# A minibinder for a YceI-like protein

A loop methionine, with a second methionine right beside it, marks this site on a YceI-like domain-containing protein from Propionibacteriaceae.

Target sequence: MTITPGIHEIGPDQGDLRLHTTCRGAMARMGHDLTLGVDTWRAKLDAGETVDACALRVTADLTTLRVVSSSGGAKPTTEEDHEQIIANAADSLGVATHPQLTYVSTSIGGTWDAGRVDGQLTLHGTTAPQSFDVRADGDAHVLTGTITQSHFGIKPFSAMMGALKLADEVAVEVRVVL

Starting 74-residue binder: SSEEYKKLLKEVRKDLKFLAYYFNLSLKSNKYIMEFWKELVRLIKDSGGEDIEYLKKKMQKVLVKLFEKLEKEQ

Computed backbone of the complex, before any changes:
Amino acid sequence: MTITPGIHEIGPDQGDLRLHTTCRGAMARMGHDLTLGVDTWRAKLDAGETVDACALRVTADLTTLRVVSSSGGAKPTTEEDHEQIIANAADSLGVATHPQLTYVSTSIGGTWDAGRVDGQLTLHGTTAPQSFDVRADGDAHVLTGTITQSHFGIKPFSAMMGALKLADEVAVEVRVVL
Amino acid sequence: SSEEYKKLLKEVRKDLKFLAYYFNLSLKSNKYIMEFWKELVRLIKDSGGEDIEYLKKKMQKVLVKLFEKLEKEQ
Repeated sequence: MTITPGIHEIGPDQGDLRLHTTCRGAMARMGHDLTLGVDTWRAKLDAGETVDACALRVTADLTTLRVVSSSGGAKPTTEEDHEQIIANAADSLGVATHPQLTYVSTSIGGTWDAGRVDGQLTLHGTTAPQSFDVRADGDAHVLTGTITQSHFGIKPFSAMMGALKLADEVAVEVRVVL
Repeated sequence: SSEEYKKLLKEVRKDLKFLAYYFNLSLKSNKYIMEFWKELVRLIKDSGGEDIEYLKKKMQKVLVKLFEKLEKEQ
């Protein structure tokens, strides 16, 4: 599977950007594992004739963060719970002052079926190295990786004097059909 | 300090309200919540000179114990 050389404009019409969170601590069982989505995002892929000639830039509007699904806990989440979850996430991420996530690749390698993107992620006003793996899955391209919140100065959500915490690691999955 | 004391009390009240909500209990009349509130207040008042992180660890253990008691009562 190859990508036609040239500029590809990619967004929510071509796929989804998802984040997966989990809970830690002595009271983790009262918490929920979450899948979050970002409704407004764009990616620009400048595809070369070879994988290593490609460049990727992504922006995501964190004001459009929402709960897609939840699992675990003693109770199902309600719409009121989802509102509180998003409010807490927005506070942790500093969305009021830093509403955008931006990623700019510095190198892309591997094969068209199994690649790796290295780059700089700007999140919460901090820029740090971040890598993702990319694989082909039928007609889709699936980008996956792990964002470590503390690397960006984000304090993961915490309650109960630390007995209930969001894991520092947040899984990212972007699935698109070009 | 007095400011740190006030912040910790506010956090404890918030945590206990969340537990009452989670277990569908009355914050005001549940005997375990009231008993553990008094213990948490005592820990804060008796802390004098203690490192704040050490105090928070002690309070965490009390909250975990309360959670476990409330689970058994369900």

All structures and effects described here are computed, not measured in experiments.

The binder's first and third helices initially meet that pair, target Met160 and Met161, along with target Met27 and Met30. Binder Glu71 forms a salt bridge with target Arg29. Each step mutates the incumbent, the best binder so far.

## Step 1

Q: Would the p.Asp15Tyr, p.Met59Tyr variant be preferred over the starting design?

A: No, the start is predicted to bind far better and stays. Binder Asp15 hydrogen-bonds to target Met160's backbone, and binder Met59 rests against target Met161. Two tyrosines may crowd this loop, but the variant cannot be placed reliably.

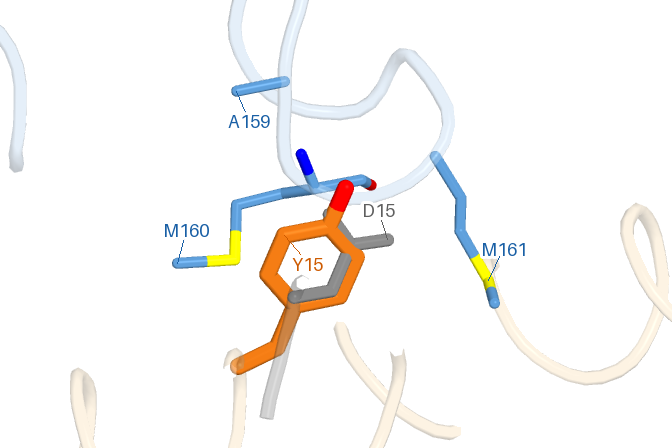
The p.Asp15Tyr site, with the old side chain gray, the new one orange, and target Ala159, Met160 and Met161 blue. Here and below, any dashes link polar atoms that lie close in one sampled model; a bond that most other predictions lack is treated as absent in the text.

## Step 2

Q: Do p.Tyr22Trp, p.Val64Lys and p.Glu68Asp make the association less stable?

A: Yes, predicted stability falls sharply, so they are dropped. Binder Trp22 adds contacts with target His32 and Gly73, and binder Asp68 gains a salt bridge to target Arg29. Binder Lys64, however, loses target Ala26; its charge beside nonpolar residues may outweigh those gains.

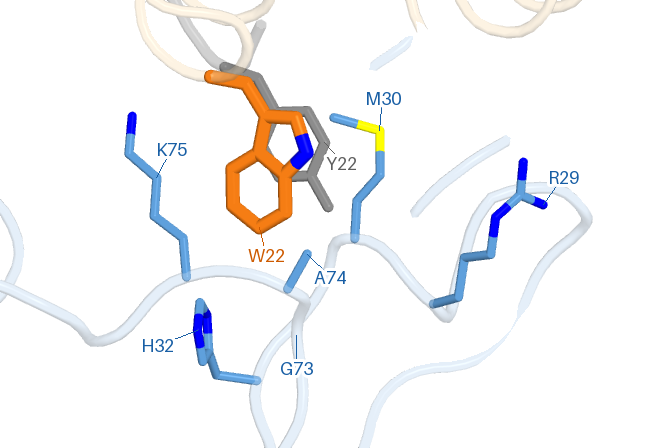
The p.Tyr22Trp site with target Met30, His32, Gly73 and Ala74.

## Step 3

Q: Would p.Val64Ile with p.Phe67Tyr hurt the binder's grip?

A: No, the modelled grip improves, and both join the incumbent. Binder Ile64 keeps target Met27 and trades Ala26 for Ala163. Binder Tyr67 preserves the ring's packing and adds a hydrogen bond to target Arg29. Either modest enlargement could explain the gain.

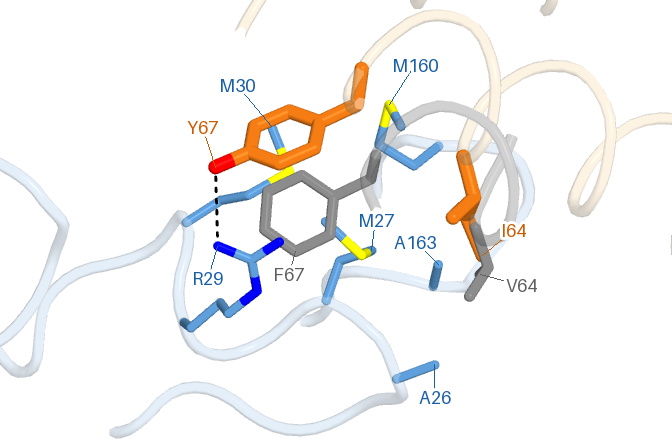
Mutations p.Phe67Tyr and p.Val64Ile among target Met27, Arg29, Met30 and Ala163.

## Step 4

Q: Keep or toss p.Asp15Asn, p.Tyr22Glu and p.Gln60Lys?

A: Toss; predicted binding worsens greatly. Binder positions 15 and 60 lose their hydrogen bonds to the target's Met160–Met161 backbone, which plausibly loosens the hold on that loop. Binder Glu22 simply retains the tyrosine's contact with target Met30.

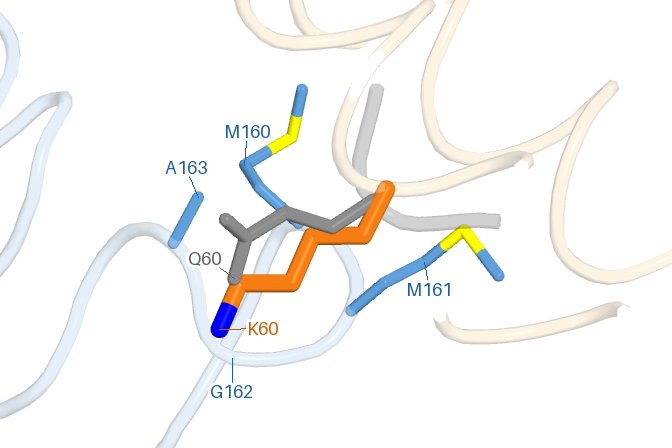
The p.Gln60Lys site beside target Met160 through Ala163.

## Step 5

Q: What is the verdict on p.Phe18Met with p.Tyr22Glu?

A: Beneficial in the prediction, and both are carried forward. Binder Met18 exchanges target Phe157 and Leu164 for Met160. Binder Glu22 now hydrogen-bonds to target His32 and the Ala74 backbone, partners that suit a carboxylate. The same glutamate lacks these bonds in step 4, so its value may depend on its neighbours.

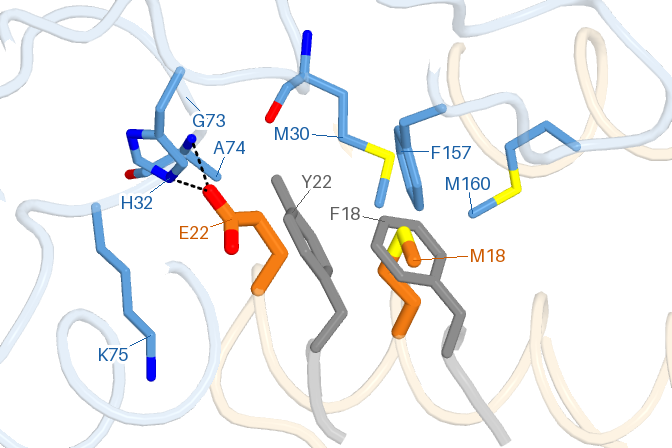
Mutations p.Phe18Met and p.Tyr22Glu with target Met30, His32, Ala74 and Met160.

## Step 6

Q: What affinity change is expected from p.Phe23Val and p.Tyr67Ile?

A: A large decrease, so the incumbent stands. Binder Phe23 touches target Ala74, while binder Tyr67 lies against target Met27, Arg29 and Met30. Shorter, branched side chains may not span these surfaces, though the variant has no dependable pose to confirm it.

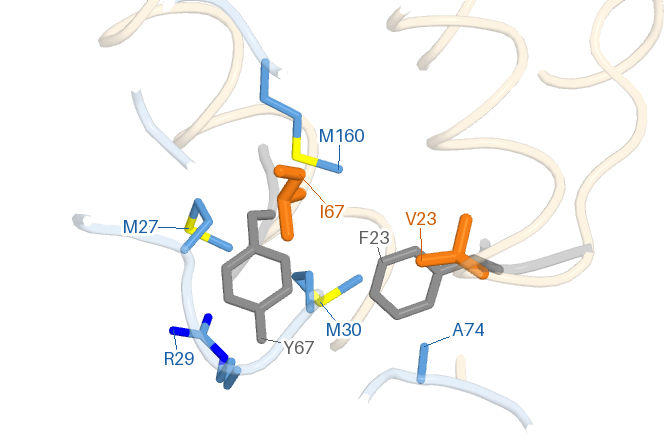
Mutations p.Tyr67Ile and p.Phe23Val with target Met27, Arg29, Met30 and Ala74.

## Step 7

Q: Would the p.Leu8Met, p.Leu19Phe variant be preferred for engaging the target?

A: No, the incumbent binds far better in the model. Binder position 8 lets go of target Met161, and binder Phe19 touches target Met27 instead of Met160. Both changes reduce contact with the methionine pair, a possible cause.

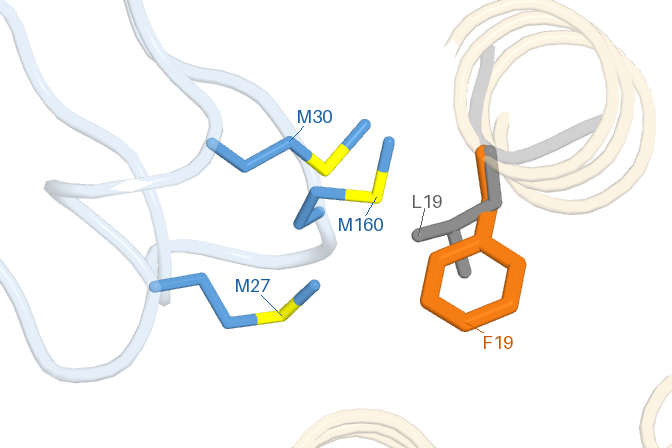
The p.Leu19Phe site among target Met27, Met30 and Met160.

## Step 8

Q: Do p.Val12Ala and p.Asp15Glu destabilize the association?

A: Yes, the computed association is much less stable, and neither is kept. Binder position 12 loses only a glancing contact with target Met161, and binder Glu15 retains the bond to target Met160's backbone. The contacts do not explain so large a drop.

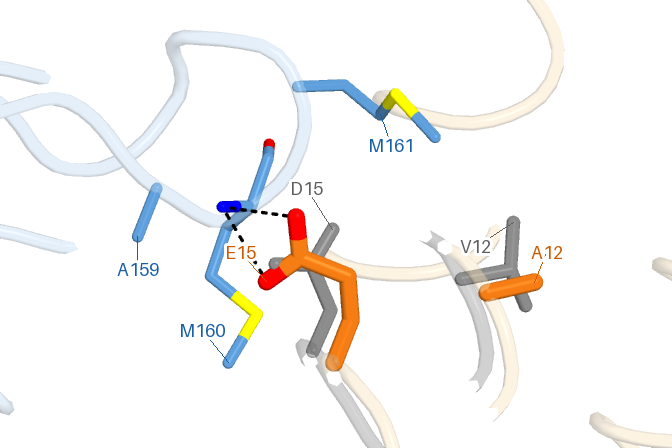
Mutations p.Asp15Glu and p.Val12Ala beside target Ala159, Met160 and Met161.

## Step 9

Q: Would p.Gln60Asn with p.Leu63Ala loosen the binder's grip?

A: Yes, predicted binding weakens greatly, so both are discarded. Binder Asn60 still bonds to target Met161's backbone but no longer reaches Ala163. Binder Ala63 gives up the leucine's packing against target Met160 and Met161. The shorter side chains probably leave the interface underfilled.

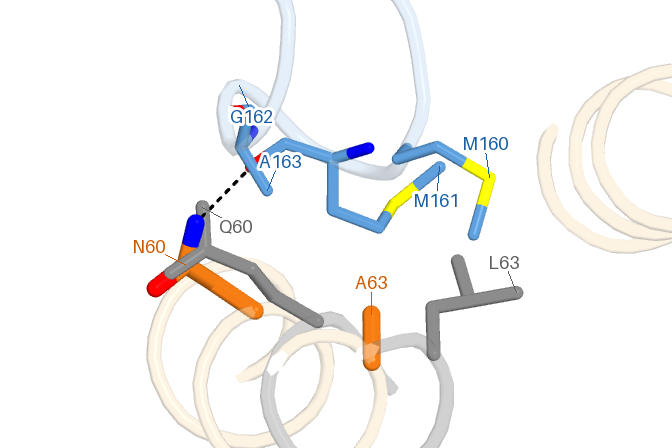
Mutations p.Gln60Asn and p.Leu63Ala with target Met160 through Ala163.

## Step 10

Q: Binding-wise, keep or toss p.Leu8Pro, p.Tyr67Phe and p.Gln74Met?

A: Toss; modelled binding is far worse. Binder Phe67 keeps its packing but lacks the tyrosine's hydrogen bond, which in this incumbent goes to target Met30's backbone. Binder Pro8 loses target Met161 and may distort the first helix. Binder position 74 makes no lasting contact either way.

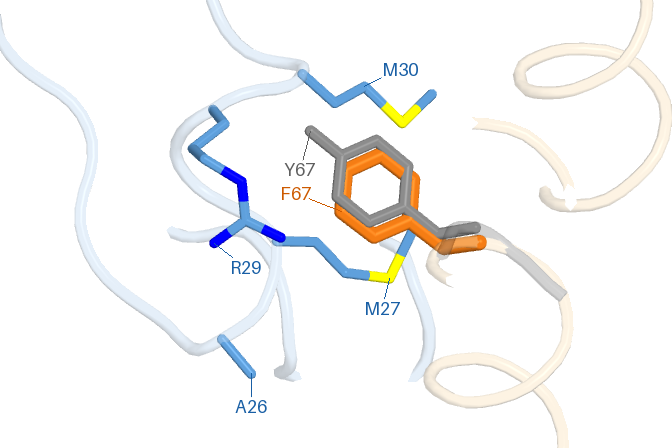
The p.Tyr67Phe site with target Ala26, Met27, Arg29 and Met30.

## Step 11

Q: What is the verdict on p.Phe23Leu, p.Asn24His and p.Leu63Phe?

A: Strongly detrimental, by prediction, so the incumbent remains. Binder Leu23 only grazes target Ala74, and the hydrogen bonds from binder positions 21 and 24 to target Lys75 disappear. Binder Phe63 still meets the target's methionine pair, which suggests the trouble lies nearer Lys75.

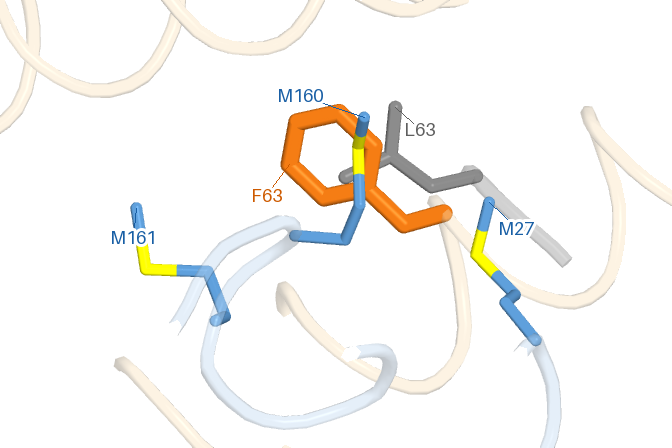
The p.Leu63Phe site with target Met27, Met160 and Met161.

## Step 12

Q: How is affinity expected to change with p.Glu11Pro, p.Asp15Asn and p.Met18Leu?

A: It is expected to fall steeply, and none is retained. Binder Asp15 and Met18 both contact target Met160 in the incumbent. A proline just upstream could disrupt their helix, but the variant's placement is too uncertain to tell.

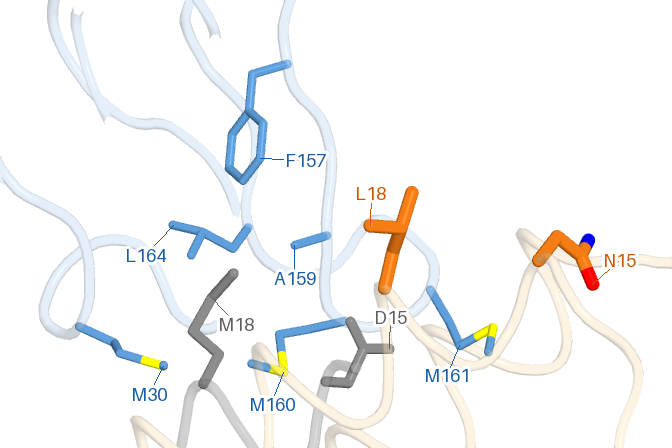
Mutations p.Met18Leu and p.Asp15Asn, overlaid on the incumbent's pose, with target Met30, Phe157 and Met160.

## Step 13

Q: Would the p.Asp15Asn, p.Phe23Tyr, p.Leu63Tyr variant be preferred over the incumbent?

A: Yes, it is predicted to bind better and takes over. Binder Asn15 keeps the bond to target Met160's backbone, so that bond needs no charge. Binder Tyr63 still covers the methionine pair, and binder Tyr23 adds target Met30. Binder Glu22 also gains a bond to target Lys75's backbone. A closer overall fit seems likely, but no single mutation can be credited.

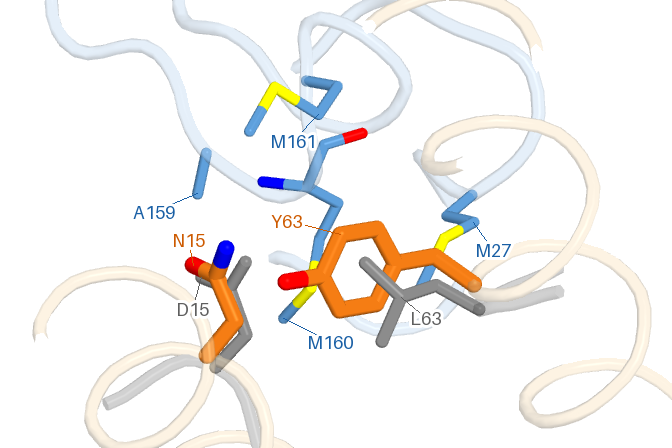
Mutations p.Leu63Tyr and p.Asp15Asn with target Met27, Ala159, Met160 and Met161.

## Step 14

Q: Do p.Asn24Trp and p.Ile64Tyr make the complex less stable?

A: Yes, far less in the model, so both are rejected. Binder Asn24 hydrogen-bonds to target Lys75, and binder Ile64 sits against target Ala26, Met27 and Ala163. Large rings may not fit there, although no trustworthy pose emerges.

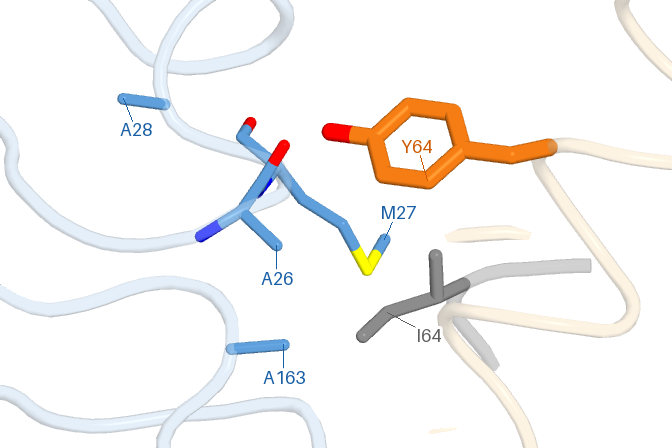
Mutation p.Ile64Tyr, overlaid on the incumbent's pose, with target Ala26, Met27, Ala28 and Ala163.

## Step 15

Q: Would p.Leu8Met with p.Leu19Ala hurt the binder's hold?

A: Yes, the predicted hold is much weaker, and the incumbent stays. Binder Leu8 now merely brushes target Met161, whereas binder Leu19 bridges target Met27, Met30 and Met160. Alanine would plausibly leave a hollow among them, but the variant cannot be positioned with confidence.

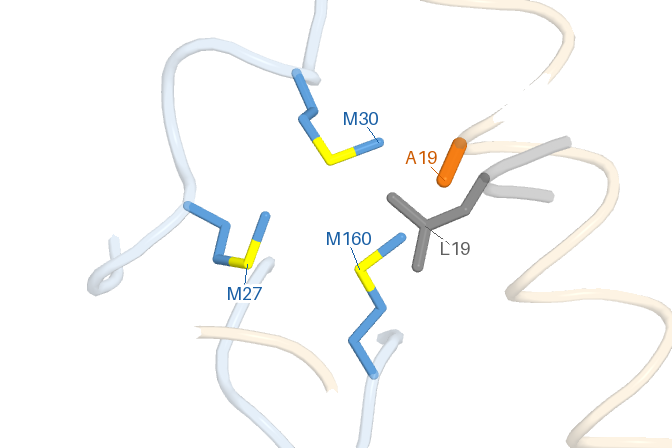
The p.Leu19Ala site among target Met27, Met30 and Met160.

## Step 16

Q: Keep or toss p.Gln60Met and p.Tyr63Met?

A: Toss; computed binding is much poorer. Binder Met60 keeps the glutamine's packing but cannot reproduce its hydrogen bond to target Met161's backbone. Binder Met63 trades target Met161 for Met27, and binder Asn15 loses its bond to target Met160. Nonpolar contact alone seems insufficient for this loop.

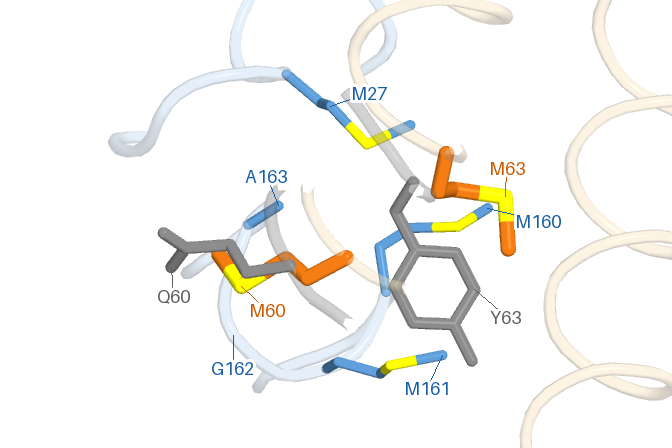
Mutations p.Gln60Met and p.Tyr63Met with target Met27, Met160, Met161 and Ala163.

## What the target wants

The best design comes from step 13. It carries p.Asp15Asn, p.Phe18Met, p.Tyr22Glu, p.Phe23Tyr, p.Leu63Tyr, p.Val64Ile and p.Phe67Tyr, and is predicted to bind far better than the start, with a confidently modelled interface.

Final sequence: SSEEYKKLLKEVRKNLKMLAYEYNLSLKSNKYIMEFWKELVRLIKDSGGEDIEYLKKKMQKVYIKLYEKLEKEQ

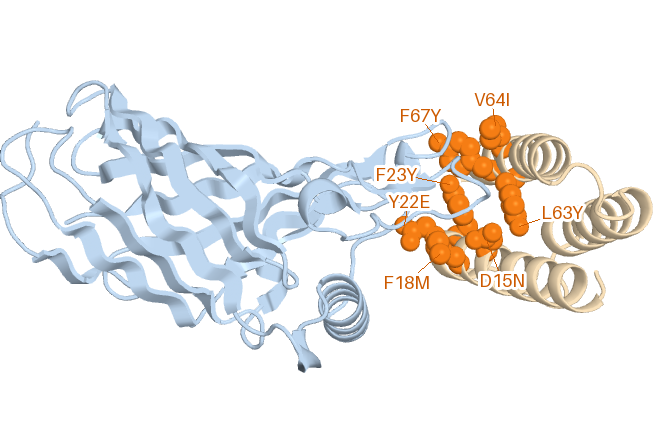
The final complex, with the target pale blue, the binder pale orange and side chains that differ from the start as orange spheres.

The predictions favor a fitted, mostly nonpolar surface against target Met27, Met30, Met160 and Met161. The binder supplies it with flexible Met18, aliphatic Leu19 and Ile64, and aromatic Tyr23, Tyr63 and Tyr67.

They also favor polar partners around that surface. The amides of binder Asn15 and Gln60 hydrogen-bond to the backbone of the methionine pair. Binder Glu22 engages target His32 and the Ala74–Lys75 backbone, binder Tyr21 and Asn24 hold target Lys75, and binder Glu71 pairs with target Arg29.

The predictions disfavor alanine at binder positions 19 and 63, added rings at 15, 19, 24, 59 and 64, lysine at 64, replacement of Gln60 or Tyr67, and proline in the first helix. Because every step combines mutations, each of these preferences remains an inference.